# Tuning a nanobody against a PadR-family regulator

The target was a transcription regulator PadR N-terminal domain-containing protein from Bacillota.

Target sequence: MAKEHNFFKMEMLILLILKQGNCYGYELAGILKKQTEGIIDIKMGTLYPILYKLADDHCITGMEVREGRRTKIIYKLEPKGEALLVTLQKRYTVWVQAIDMIMKGA

Starting nanobody, numbered sequentially: EVQLVESGGRLVRTGGSLRLSCAASGSVSSIEFIGWFRQAPGKEREVVALIFWEGGETWHADFVKGRFTISRDNAKNTVYLQMNSLKPEDTAVYYCAALLRGTDDMYWGQGTQVTVSS

Structure prediction before any mutation:
């Protein structure tokens, strides 16, 4: 079996973290790593393109916060993103249950 | 601290090409990525393309795929945006910005105006 799963998407994990509360990009990566005890350590090259795509699709909003000469972007989950999350979680659950049937000889 | 200076923005005709430059200086070893962003009058700023400093991986927004290419000259700490097949809707102020490694700090250049006439 290939190492990658089309039914396990990083978008789902990102949206789940944002459902817990608004956060910055690096902060999100840190929360994901902490909650999975270091197992899921998302690279910035994966994270930021997904964040920008989700924002462009209006699933999340990136809000600028100016701090002197710096700008930080805090992300917020939007209703469209909550709908996407429901869809992704359902798909994930169906596939995990199907794989489990094979593993247990159901 | 990172300092970014954009250059190369000008007036071009529809279908034309243009190359933008972003010269980076200061703590360049701390850069996670440099990106090109744009803002048209009355619109929100949007990401165009990213280049990740370690490894040189690139990413392009769907609305510019096949037309724009981000690249880097490692010797000069300079990032480029090659823009081909330009359209009037590409008219905007183009900014380069850097995200520093391990932080959420984004540093912005001053912007360079690109105008695409019909």

All structures and outcomes here came from a prediction model, and none was tested experimentally.

## CDR3 beside target Tyr26 and Arg70

The predicted grip of the p.Gly102Tyr + p.Tyr107His variant on the target loosened. In the binder's CDR3 loop, the Gly102 backbone had hydrogen-bonded to target Tyr26, while Tyr107 lay against target Arg70 and hydrogen-bonded to it. The variant could not be placed reliably, so crowding at 102 was only a possible cause.

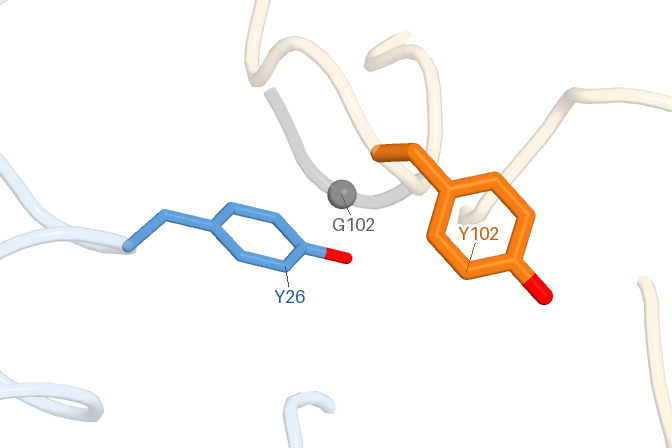
p.Gly102Tyr overlaid on the parent pose near Tyr26, with the old residue gray, the new orange and the target blue. In every panel, a dashed line is a polar contact in that particular model; the text follows the consensus of the predictions, so the two can differ.

When p.Thr103Phe + p.Met106Tyr was applied, modelled binding weakened. Binder Thr103 had only grazed target Tyr26, and binder Met106 had paired backbones with target Thr71. Such pairing needs no particular side chain, and without a dependable new pose the loss went unexplained.

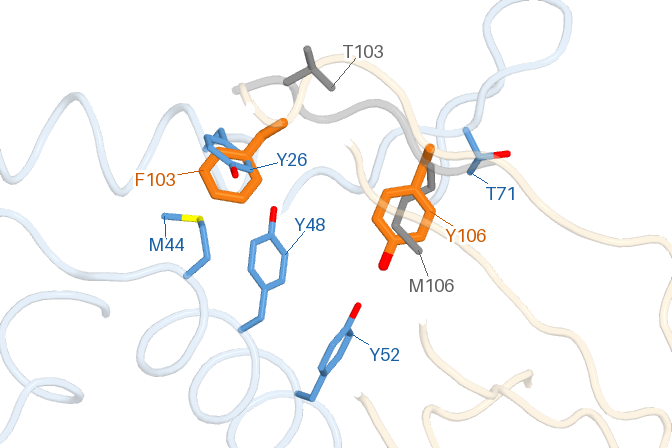
p.Thr103Phe + p.Met106Tyr overlaid on the parent pose near target Tyr26, Tyr48 and Thr71.

With p.Thr103Asn + p.Tyr107Phe, the binder's computed hold loosened greatly. Phenylalanine kept the ring at 107 but lacked the hydroxyl, which may have cost the hydrogen bond to target Arg70. The new pose was uncertain, and Asn103 could have shared the blame.

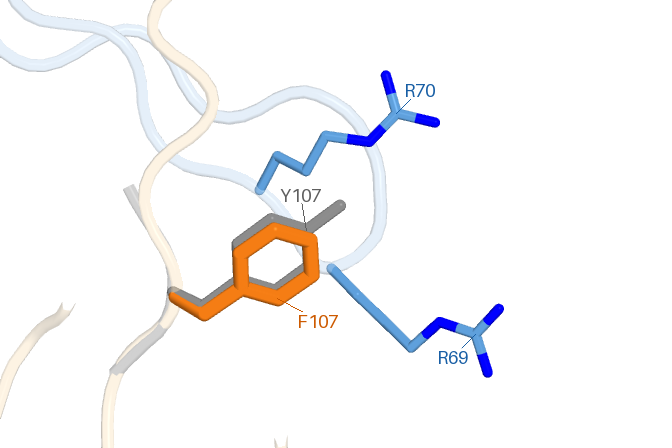
p.Tyr107Phe overlaid on the parent pose near target Arg69 and Arg70.

## The target's helical face

When p.Trp59Tyr + p.Leu99Gly was put into the binder, predicted affinity fell sharply. Trp59 in CDR2 had rested on target Pro49, and Leu99 in CDR3 on target Tyr26 and Tyr48. No trustworthy pose emerged, but shrinking both side chains plausibly removed hydrophobic cover from these helices.

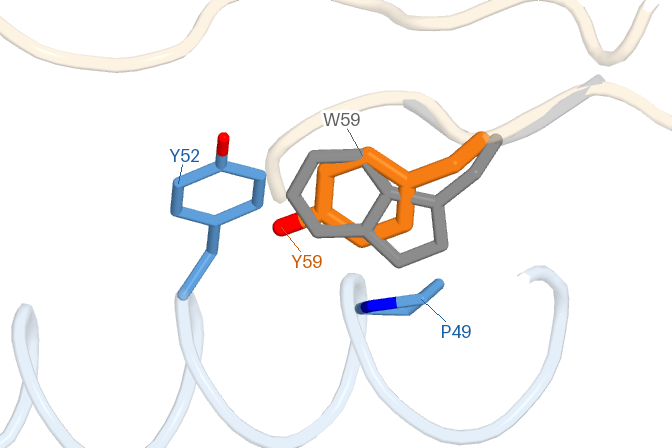
p.Trp59Tyr overlaid on the parent pose near target Pro49 and Tyr52.

Once p.Leu50Arg + p.Thr103Glu was in the sequence, expected affinity was much lower. Leu50 in CDR2 had leaned on target Tyr52. Both mutations introduced charges near target tyrosines, where shedding water could be costly, although the variant's placement was too doubtful to confirm this.

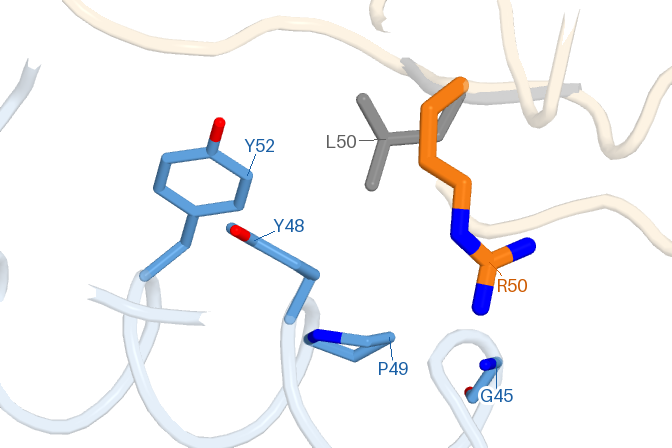
p.Leu50Arg overlaid on the parent pose near target Tyr48, Pro49 and Tyr52.

With p.Phe52Leu + p.Leu99Ser + p.Arg101Tyr in place, predicted binding fell steeply. Phe52 in CDR2 had covered target Met44 and Gly45, whereas Arg101 in CDR3 merely brushed target Tyr26. Lost nonpolar surface at 52 and 99 was a reasonable suspect, though the new contacts were unresolved.

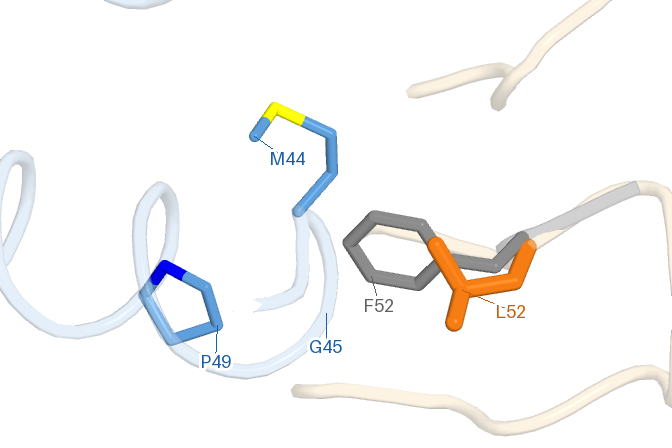
p.Phe52Leu overlaid on the parent pose near target Met44, Gly45 and Pro49.

The modelled grip of the p.Glu32Arg + p.Leu99His variant loosened greatly. Glu32 in CDR1 had hydrogen-bonded to target Tyr26 and touched target Met44. Reversing its charge while making position 99 more polar may have suited this patch poorly; no reliable pose was found.

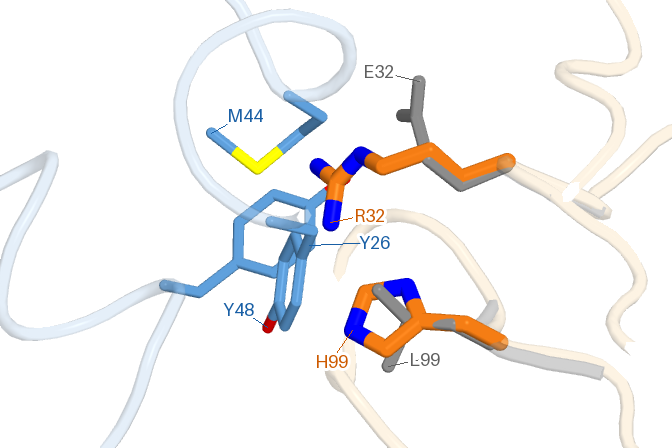
p.Glu32Arg + p.Leu99His overlaid on the parent pose near target Tyr26, Met44 and Tyr48.

When p.Glu32Trp + p.Leu100Trp was applied, computed binding weakened severely. Leu100 in CDR3 had hardly reached target Tyr26. The variant's position was unclear, but it had lost an acid and gained two bulky rings that could have crowded that tyrosine. The starting design remained the parent sequence.

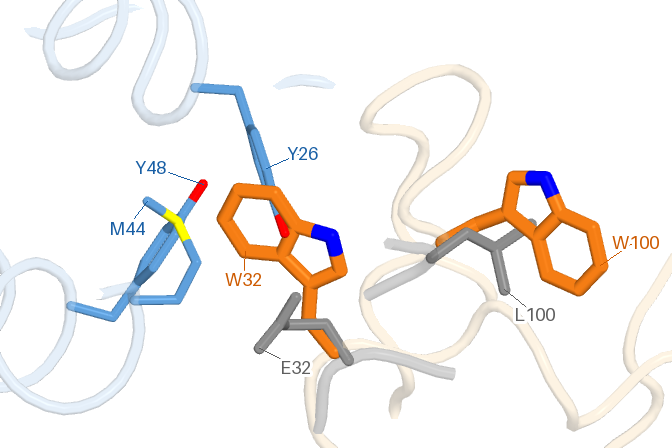
p.Glu32Trp + p.Leu100Trp overlaid on the parent pose near target Tyr26, Met44 and Tyr48.

## CDR3 along the target's strands

With p.Asp105Trp + p.Met106Phe + p.Tyr107Arg, the predicted hold tightened greatly, and this variant became the parent sequence. Binder Asp105 had formed salt bridges with target Arg70 and Lys72; Trp105 instead spread across target Glu67, Arg70, Thr71 and Lys72. Long charged side chains have hydrocarbon stems, which probably gave the indole ring a good seat. Binder Phe106 kept the backbone bond to target Thr71 and also reached target Tyr48. Binder Arg107 lay against target Arg69 despite their like charges.

Elsewhere, binder Asp104 gained a hydrogen bond to the target's Glu27 backbone, and framework Trp108 paired backbones with target Arg69, while binder Glu32 and Leu99 let go of target Tyr26. No single mutation could be credited with the gain.

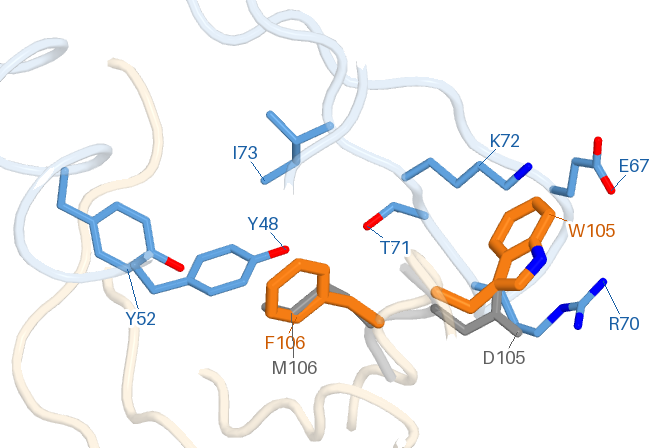
p.Asp105Trp + p.Met106Phe near target Tyr48, Glu67, Arg70, Thr71 and Lys72.

When p.Phe33Asp + p.Arg107Gln was put into this new parent, predicted affinity fell sharply. Phe33 in CDR1 had sat against target Tyr48. Trading that ring for a charge may have outweighed any relief of repulsion at 107, though the resulting pose was unreliable.

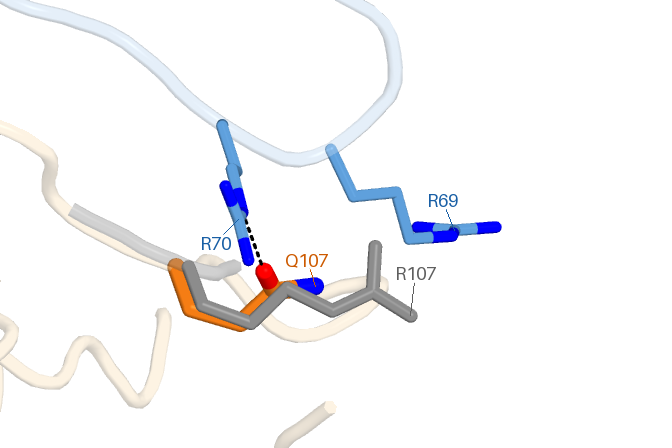
p.Arg107Gln near target Arg69 and Arg70.

Once p.Phe33Pro + p.Thr103Asp was in the sequence, expected affinity was far lower. The ring facing target Tyr48 was again removed, and proline may also have strained CDR1. With no credible pose, the part played by Asp103 was unknown.

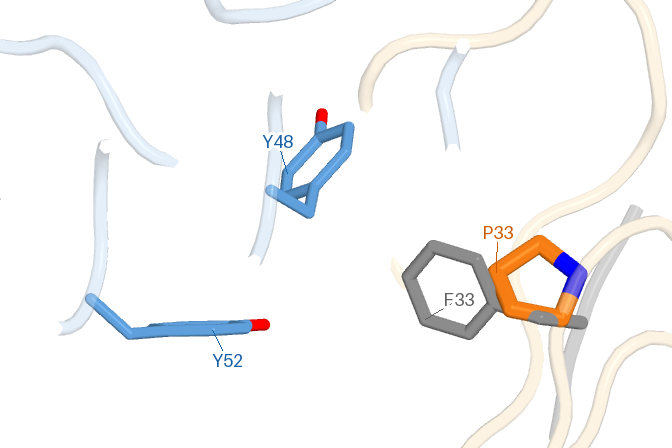
p.Phe33Pro overlaid on the parent pose near target Tyr48 and Tyr52.

With p.Glu32Asp + p.Arg107Tyr in place, modelled binding rose, and both mutations entered the parent sequence. The shorter Asp32 still touched target Met44 and added a hydrogen bond to target Tyr26, which binder Leu99 and Gly102 also contacted again. The restored Tyr107 recovered its packing and hydrogen bond with target Arg70. Removing a positive charge beside target Arg69 probably helped too.

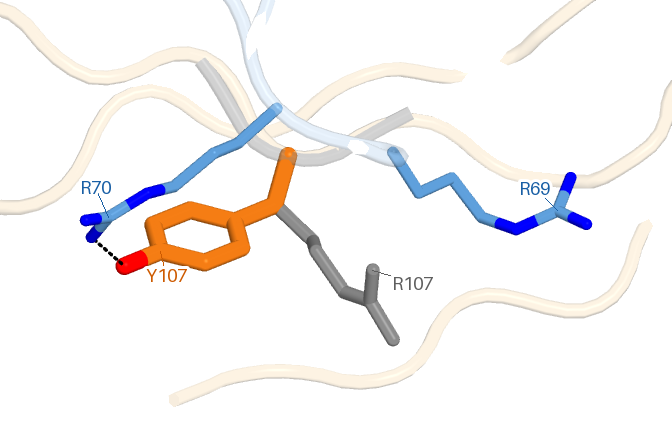
p.Arg107Tyr near target Arg69 and Arg70.

## CDR1 beside target Tyr26 and Met44

The predicted grip of the p.Asp32Leu + p.Arg101Ile variant loosened greatly. Leu32 still met target Met44 but could not hydrogen-bond to target Tyr26, which Ile101, like the arginine, scarcely touched. Binder Phe33, Leu99 and Asp104 lost contacts with target Met44, Tyr26 and Glu27 respectively, suggesting a wider disturbance.

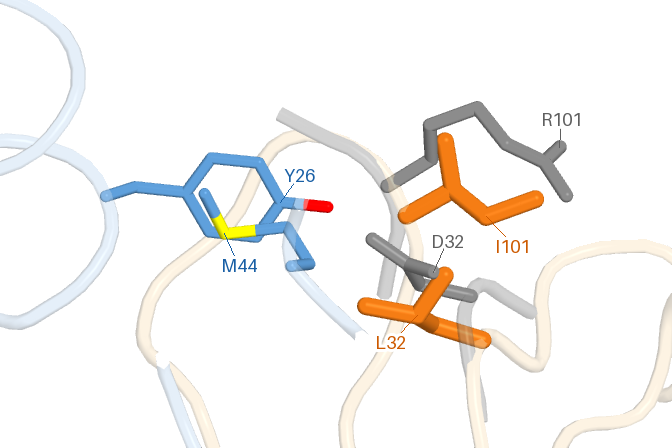
p.Asp32Leu + p.Arg101Ile near target Tyr26 and Met44.

When p.Asp32Pro + p.Gly102Glu was applied, computed binding weakened severely. Pro32 stayed on target Met44 and Glu102 lay against target Tyr26, but both positions lost their hydrogen bonds to that tyrosine. Replacing flexible glycine and adding rigid proline may also have strained the loops.

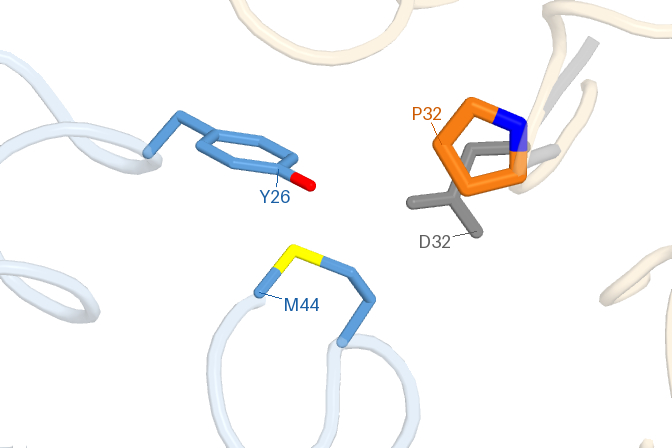
p.Asp32Pro near target Tyr26 and Met44.

## Side chains spanning helix and strand

With p.Phe33Ile + p.Trp105Thr, the predicted hold loosened greatly. Binder Phe33 had covered target Met44 and Tyr48, and Trp105 had lain across the target's strands. The smaller, branched replacements probably could not span those surfaces, although the variant could not be positioned with confidence.

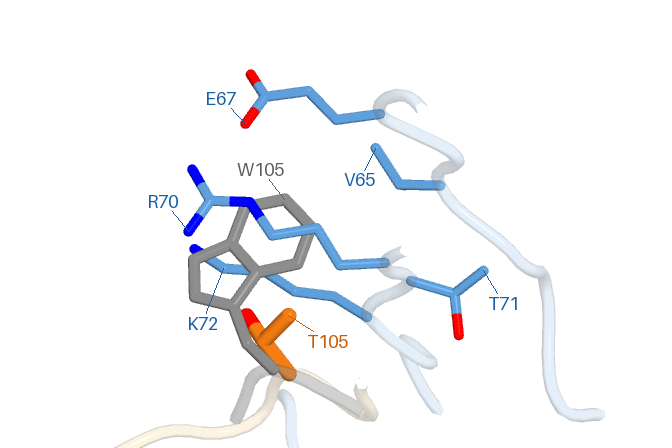
p.Trp105Thr overlaid on the parent pose near target Glu67, Arg70, Thr71 and Lys72.

When p.Phe52Leu + p.Trp105Tyr was put into the binder, modelled affinity fell. Leu52 left target Met44 and only skimmed Lys43 and Gly45. Tyr105 kept target Arg70 and Lys72 but lost Glu67 and Thr71, consistent with a smaller ring doing part of tryptophan's job. Binder Asp32 also lost its bond to target Tyr26.

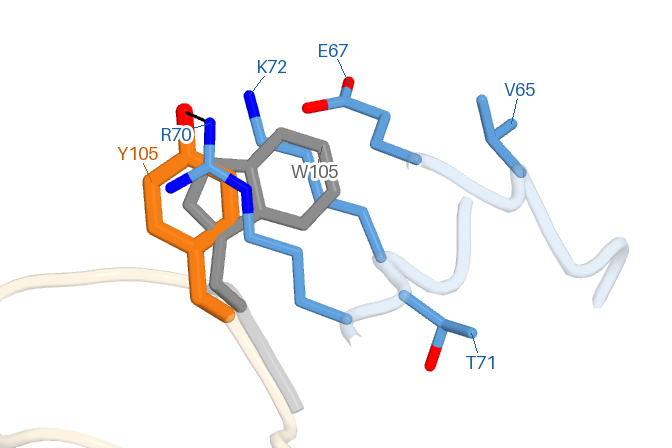
p.Trp105Tyr near target Glu67, Arg70, Thr71 and Lys72.

Once p.Phe52Met + p.Gly102Ile + p.Phe106Pro was in the sequence, expected affinity was much lower. Proline at 106 lacked both the ring that had met target Tyr48 and an amide hydrogen for backbone pairing with target Thr71. That offered a likely cause, but the pose was uncertain and the other mutations could have contributed.

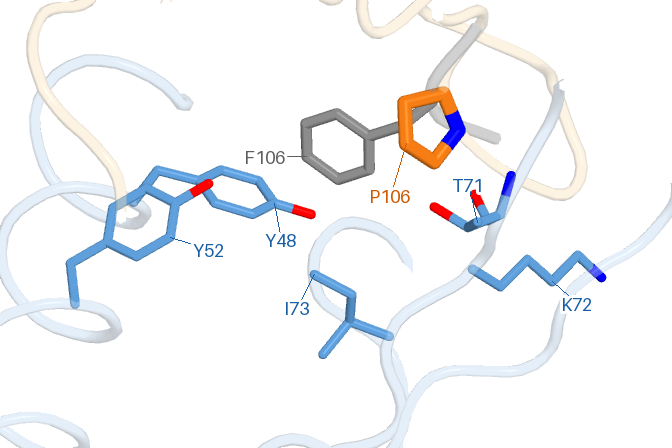
p.Phe106Pro overlaid on the parent pose near target Tyr48, Tyr52 and Thr71.

With p.Asp32Glu + p.Phe52Met in place, predicted binding rose, and both mutations were kept. Glu32 touched target Met44 without bonding to target Tyr26, and Met52 retained target Gly45 but left Met44. Binder Leu99 and Gly102 also lost their contacts with target Tyr26, and binder Asp104 its bond to target Glu27. These contacts did not explain the improvement.

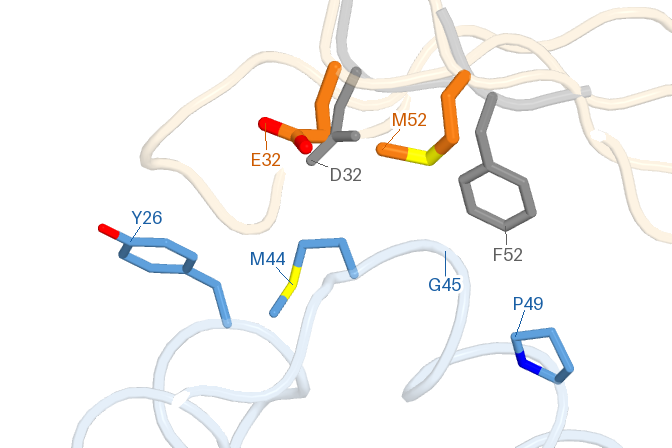
p.Asp32Glu + p.Phe52Met near target Tyr26, Met44, Gly45 and Pro49.

## The interface as a whole

That variant was the best overall, with far stronger predicted binding than the start. Positions 32 and 107 had reverted, leaving p.Phe52Met + p.Asp105Trp + p.Met106Phe as the net change.

Final sequence: EVQLVESGGRLVRTGGSLRLSCAASGSVSSIEFIGWFRQAPGKEREVVALIMWEGGETWHADFVKGRFTISRDNAKNTVYLQMNSLKPEDTAVYYCAALLRGTDWFYWGQGTQVTVSS

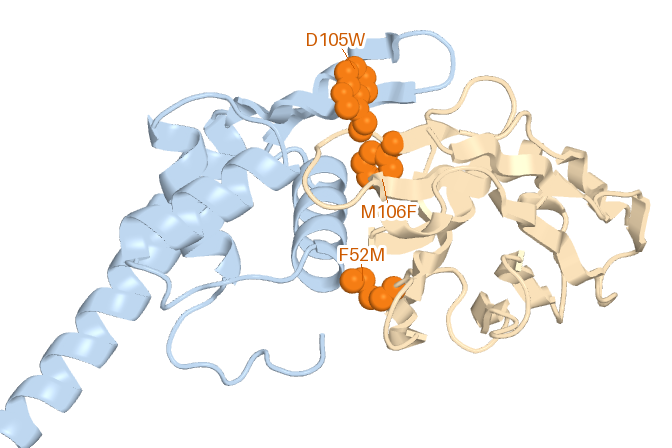
The final complex, with the target pale blue, the binder pale orange and side chains differing from the start as orange spheres.

Along the target's strands, the predictions favored a CDR3 with broad aromatic side chains: tryptophan at 105 across target Glu67 and Arg70 to Lys72, phenylalanine at 106 reaching to the helix at target Tyr48, and tyrosine at 107 on target Arg70. The backbones of binder residues 106 and 108 paired with target Thr71 and Arg69. Binder Asp104, never varied, hydrogen-bonded to the backbone of target Gly25 and Tyr26.

On the helical face, they favored an acid at binder position 32, even without a bond to target Tyr26, along with phenylalanine at 33, leucine at 50 and 99, methionine or phenylalanine at 52, and tryptophan at 59. Framework Phe37 and Val47 covered target Tyr52.

Because mutations always came in groups, the warnings remained inferences. The predictions disfavored charged or polar replacements at the hydrophobic positions 33, 50 and 99, substitutions in the stretch from Leu100 to Thr103, shrinking Trp105, and proline at 32, 33 or 106.